The target is an HMA domain-containing protein from Bacteroidota, and the sequence below may be one domain of it. HMA domains are small folds best known for handling metal ions. The binder is a nanobody of 120 residues, numbered sequentially along the chain rather than by an antibody scheme. Every structure and every effect on binding described here is computed, taken from a structure prediction model's view of the interface; nothing was measured.

Target sequence: MKTTVIETEIFCDHCSECESCDRNIFLRVDQNTKGVRKVKIDAETNTITVTYNSKKTNLEEIEKAIALSGFKANDVEPTEEAYNSLDGCCKK

Starting design: QVQLQESGGGLVQPGGSLRLSCAASGLTSDDNSWSWYRQAPGKERELVATTGLFGGPPQYADSVKGRFTISRDNAKNTVSLQMNSLKPEDTAVYYCNLDAVEGSILERYWGQGTQVTVSS

Predicted starting complex, target first:
Amino acid sequence: MKTTVIETEIFCDHCSECESCDRNIFLRVDQNTKGVRKVKIDAETNTITVTYNSKKTNLEEIEKAIALSGFKANDVEPTEEAYNSLDGCCKK
Amino acid sequence: QVQLQESGGGLVQPGGSLRLSCAASGLTSDDNSWSWYRQAPGKERELVATTGLFGGPPQYADSVKGRFTISRDNAKNTVSLQMNSLKPEDTAVYYCNLDAVEGSILERYWGQGTQVTVSS
């Protein structure tokens, strides 16, 4: 098991009322990586802490999964399509 | 600490039925997804059925569609897999999986597995 911190940019103007930002990340990681065991999102520090089995997945796959949600993951940028699919409360 | 316990496995004739169950202890979140996976000897673990995270209809592997039904009981924190029209190819260890969301944390849990054997 490895634990790593991924840098992101989560704009969340009303995080307590807009739950979709975190849910998009959870959904994409859940759907696209089988080796991830735990995901912790901290929008205050713009970090996503991931615990994963390095024999089943790797950081690059995890970064790509997070980017599918519309949020950047380290140097991996989301597509315009993915970003534009986010709710307005999750956008700058 | 969430713990999962599977039950209901066993030996059954081809064409028969079994119902698997999985109960969670220590689970406090309602935002969760239940899944059943299976692993036959010499094969990789494969998804059989899932309730999905954050709602939506259950999804099934093509090999079990129309024969298997996943259902959950949130009041009891359990999931079941009704397996009908069983075939020798369904022989495997079946694993319960729970993905739980609480606050800003997603965590995945696994049971220890229950053996299903379909043989005459």

The modelled site pairs a helix carrying the target's D22, R23, F26 and D30 with a neighboring strand, R37 to I41. The binder's CDR3 runs along that strand, with backbone H-bonds from S104 to I41, L106 to V39 and R108 to R37. Its V101 and L106 rest against F26, while I105 and E107 lie over the lysines K38 and K40. S104 also H-bonds to D22, and D99 sits near D30, acid beside acid. From CDR2, L53 and F54 cover F26, and F54 reaches R23. From CDR1, D31 forms a salt bridge with R23. This design is the first reference.

## Trial 1: V101L and S104Y

Two CDR3 replacements come together. V101 touches the target's F26; S104 H-bonds to D22 and meets I41 through both backbone and side chain. The pair is predicted to be strongly deleterious, and the reference stays. The model no longer places either new residue reliably. Both side chains are larger than the ones they replace, so crowding is a plausible cause, but the trial can't say which one matters.

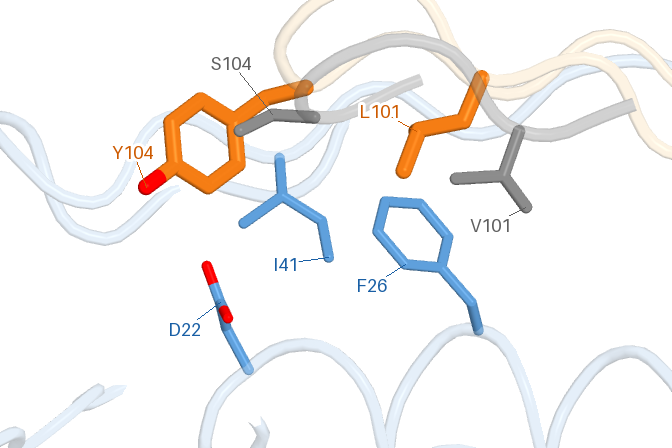
V101L and S104Y near the target's D22, F26 and I41, with old side chains in gray, new ones in orange and target residues in blue. Here and below, any dashes link polar atoms that lie close in one sampled model; the description keeps to bonds found in a majority of the models.

## Trial 2: V101L and I105L

V101L returns, now with I105L. I105 lies against the target's K38 and K40. Computed binding goes down sharply, so the reference is kept. Again neither new residue has a dependable position. Leucine is as greasy as isoleucine but differently branched, so shape may matter more than polarity here, though the two effects can't be separated.

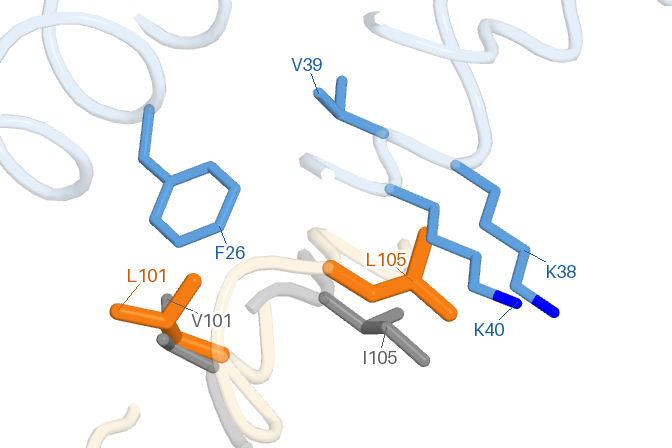
V101L and I105L laid onto the earlier design's pose, near the target's F26, K38, V39 and K40.

## Trial 3: I105T

This time I105 is replaced alone, by a smaller and more polar residue. The change is predicted to be neutral, and the reference stands. T105 still lies against the target's K38 but loses K40. The site is probably tolerant of polarity because it faces lysines rather than a greasy pocket.

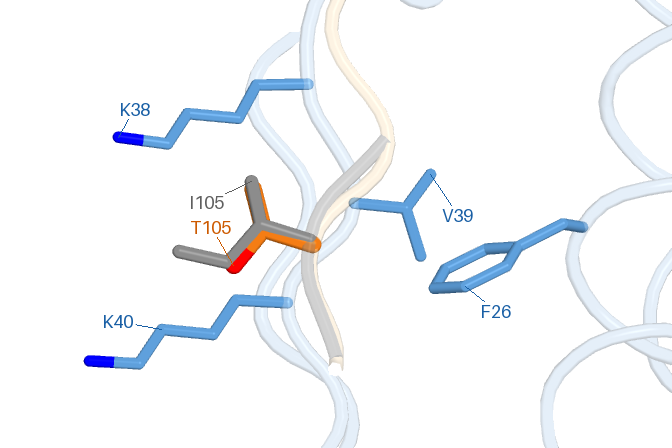
I105T near the target's F26, K38, V39 and K40.

## Trial 4: S104N

S104 is the residue that H-bonds to the target's D22 and pairs with I41. With asparagine there, the design performs about as well in silico as the reference, which is retained. N104 gives up D22 but keeps the backbone pairing with I41, and its side chain adds an H-bond to the I41 backbone. One polar contact seems to stand in for another.

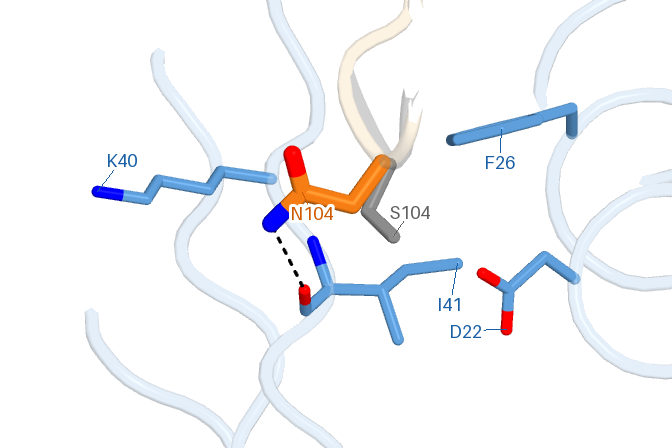
S104N near the target's D22, F26, K40 and I41.

## Trial 5: L106E and E107P

L106 sits against the target's F26 and V39 and pairs with V39 through its backbone; next to it, E107 lies along K38. Replacing both is predicted to impair binding severely, and neither edit is kept. The model loses a reliable position for this stretch. A charged residue is a poor match for greasy F26 and V39, and proline can't donate a backbone H-bond, but the trial doesn't divide the blame.

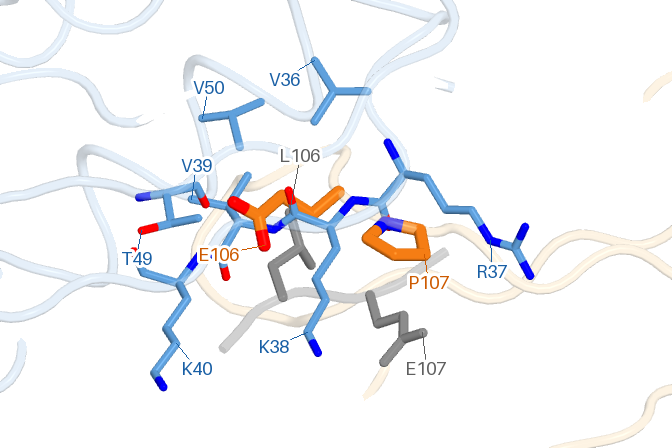
L106E and E107P laid onto the earlier design's pose, near the target's V36, R37, K38, V39, K40, T49 and V50.

## Trial 6: F54Y and S104N

S104N is tried again, together with F54Y in CDR2, where F54 covers the target's R23 and F26. The combination is predicted to be neutral, leaving the reference in place. Y54 stays on R23 but lets go of F26, while N104 repeats its earlier contacts. Since S104N alone was also neutral, F54Y appears to change little, perhaps because tyrosine keeps an aromatic face for the arginine.

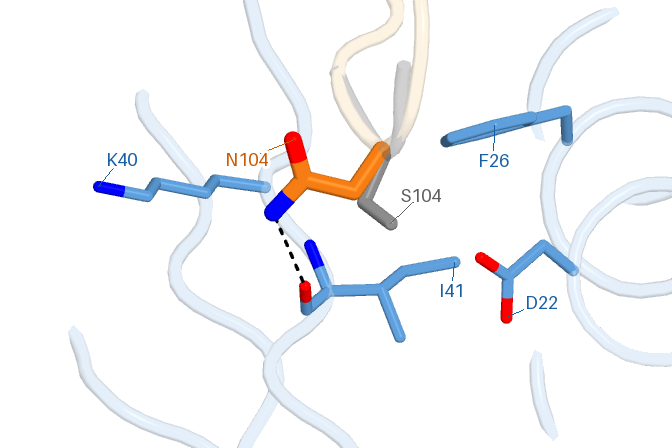
S104N, from the F54Y and S104N design, near the target's D22, F26, K40 and I41.

## Trial 7: S104D

Here S104 gains a negative charge, close to the target's D22, with which the serine H-bonds. Computed binding hardly moves, and the reference remains. D104 keeps its backbone and side-chain contacts with I41 but now sits near D22 with like charge. Repulsion might be expected to cost something; the retained I41 contacts may compensate.

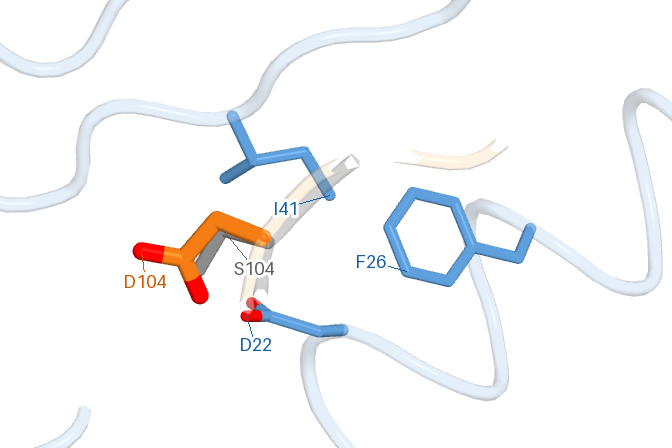
S104D near the target's D22, F26 and I41.

## Trial 8: V101L and E107T

V101L appears a third time, paired with E107T. V101 touches the target's F26 and E107 lies along K38. The double replacement underperforms the reference in silico and is dropped. L101 still rests on F26, but T107 makes only slight contact with R37 and K38. Contacts far from the edits also go: D31 with R23, L53 with F26, and the S104 H-bond to D22. Losing a negative charge beside a lysine may contribute, although V101L can't be excluded.

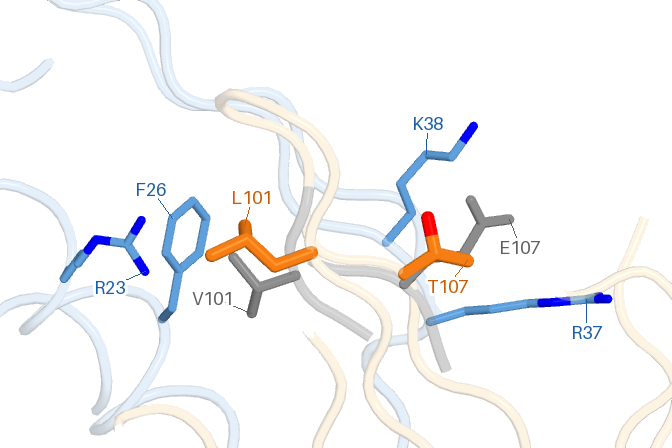
V101L and E107T near the target's R23, F26, R37 and K38.

## Trial 9: L106M

L106, which fills the space between the target's F26 and V39, becomes methionine. The change is predicted to be neutral, so the reference carries on. M106 keeps F26 and the backbone pairing with V39, and its side chain shifts from V39 to V29. Another greasy side chain of similar size seems to serve equally well.

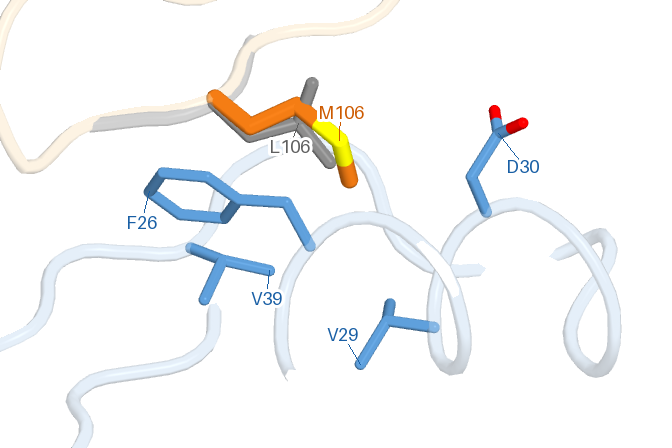
L106M near the target's F26, V29, D30 and V39.

## Trial 10: P58I and I105V

P58, late in CDR2, has no steady contact with the target; I105 lies on K38 and K40. Replacing both is predicted to strengthen binding, and the design with I58 and V105 becomes the new reference. The contacts don't explain the gain: I58 still lacks a steady partner, and V105 covers the same two lysines. Nor does the trial show which replacement helps.

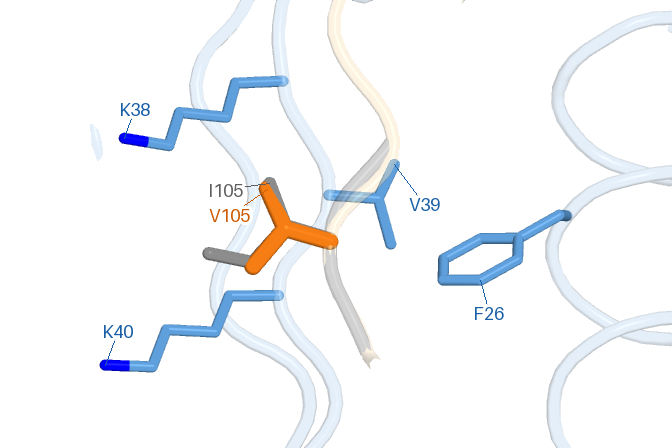
I105V, from the P58I and I105V design, near the target's F26, K38, V39 and K40.

## Trial 11: V105T

Threonine is now tested in place of V105, which lies on the target's K38 and K40. It matches the reference in silico without surpassing it, so V105 stays. T105 touches K38 only, as it did in the earlier background. The two side chains are close in size, which may be why the swap matters so little.

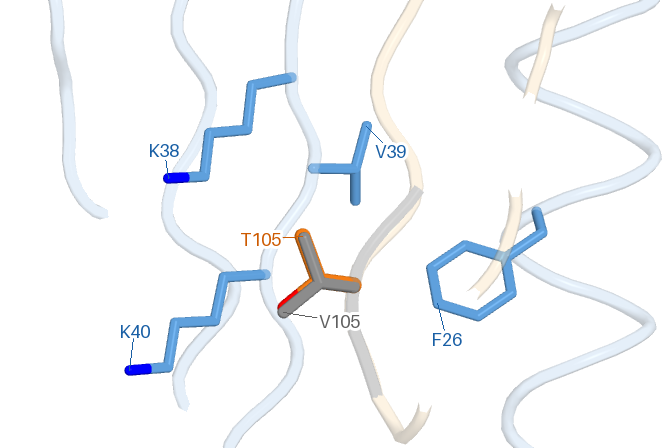
V105T near the target's F26, K38, V39 and K40.

## Trial 12: L53Y

In the current reference, L53 of CDR2 rests on the target's F26 and D30. Changing it to tyrosine is predicted to weaken binding, and L53 is kept. Y53 only grazes R23 and F26, and the R108 side chain loses its H-bonds to the backbone of V29 and D30. The bulkier ring probably fits less well beside the helix.

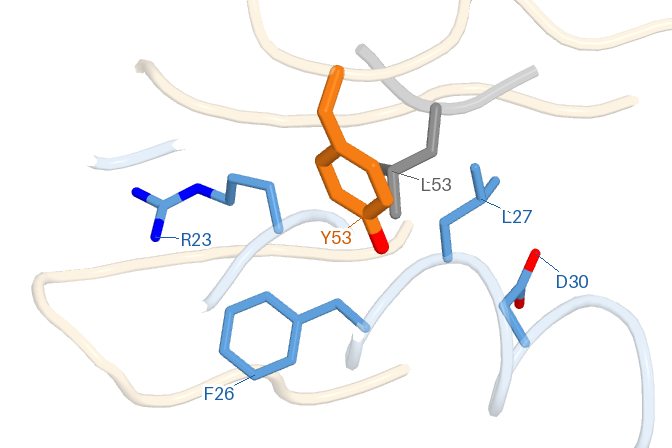
L53Y near the target's R23, F26, L27 and D30.

## Trial 13: L53V

The same residue, L53, is now shortened to valine. This too is predicted to be deleterious, and the reference is unchanged. V53 lightly touches L27 and D30 and no longer reaches F26, and the same R108 H-bonds vanish. A shorter side chain likely leaves F26 less well covered.

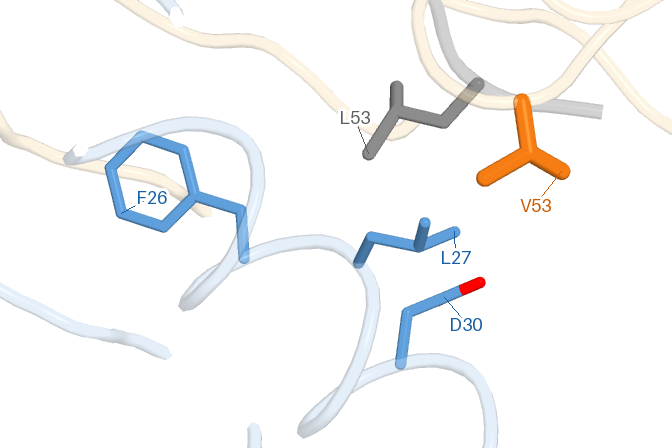
L53V near the target's F26, L27 and D30.

## Trial 14: D31V and S104A

Two polar side chains are removed at once: D31, which forms the salt bridge with the target's R23, and S104, which H-bonds to D22. The net prediction is neutral, and neither edit is adopted. V31 has no steady contact, while A104 keeps its backbone pairing and packing with I41. Those I41 contacts may count for more than the polar ones, though offsetting effects are possible.

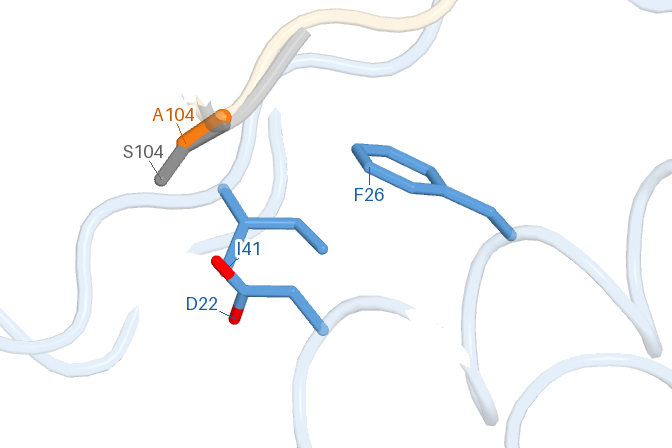
S104A, from the D31V and S104A design, near the target's D22, F26 and I41.

## Trial 15: D99L

D99, early in CDR3, sits close to the target's D30, with both residues negatively charged. Putting leucine there is predicted to improve binding, and L99 joins I58 and V105 in the new reference. L99 rests against D30, even though L53 loses its own contact with D30 and R108 loses an H-bond to the V29 backbone. Relief of the repulsion between two acids is the likely reason.

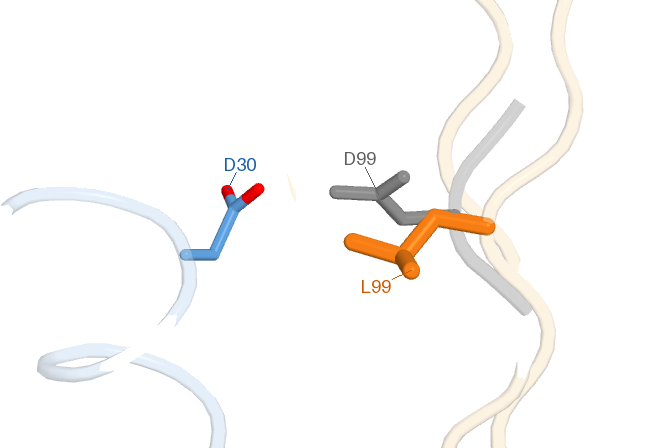
D99L near the target's D30.

## Trial 16: D31W

D31 and its salt bridge with the target's R23 are tested again, this time with tryptophan. The replacement underperforms in silico, and D31 remains. W31 lies on R23, swapping a charge pair for an aromatic contact. Loss of the salt bridge alone is a weak explanation, since D31V came through a neutral trial; tryptophan's bulk may add to the cost.

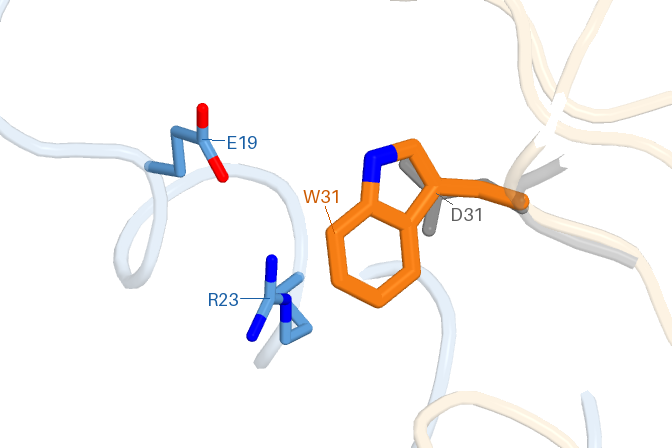
D31W near the target's E19 and R23.

## Trial 17: F54L and L106Y

F54 covers the target's R23 and F26, and L106 covers F26 and V39. Replacing both is predicted to weaken binding greatly, and the reference survives. L54 touches F26 and L27, while Y106 gains contacts with D30 and K38, including an H-bond to D30. Against that, L99 leaves D30 and R108 no longer packs on R37. The added contacts make the size of the drop hard to explain, and neither edit can be singled out.

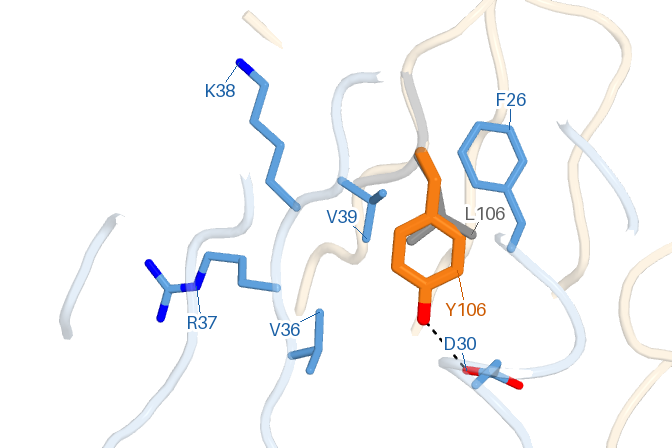
L106Y, from the F54L and L106Y design, near the target's F26, D30, V36, R37, K38 and V39.

## The final design

The best design is the start plus P58I, I105V and D99L, and its predicted gain over the start is large.

Final design: QVQLQESGGGLVQPGGSLRLSCAASGLTSDDNSWSWYRQAPGKERELVATTGLFGGPIQYADSVKGRFTISRDNAKNTVSLQMNSLKPEDTAVYYCNLLAVEGSVLERYWGQGTQVTVSS

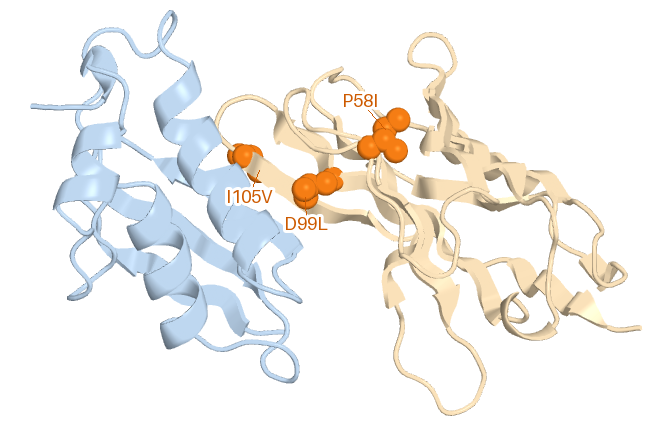
The whole final complex, with the target in pale blue, the binder in pale orange and the side chains that differ from the start as orange spheres.

## What this target wants from a binder

The predictions favor a CDR3 that pairs with the target's strand through its backbone while greasy side chains cover F26. Position 106 suits leucine or methionine; glutamate and tyrosine appeared only in double replacements that fared badly. At 101, valine is the safer choice, since leucine was present in three poor designs, though never alone. L53 is better kept, as both a larger and a smaller residue were predicted to hurt. F54 seems to accept tyrosine, while leucine there remains unresolved.

Charge matters near the acids and bases. Position 99, facing D30, favors an uncharged, greasy residue over an acid. E107 suits K38, though its replacements were never tested alone. D31 pairs well with R23, and tryptophan is best avoided there. Position 104 is forgiving of small or modest side chains that keep the backbone pairing with I41; tyrosine was tried only in a poor pair. Position 105 takes valine, isoleucine or threonine over the lysines, with leucine in doubt. Isoleucine at 58 belongs to a favorable pair, but its own share is unknown.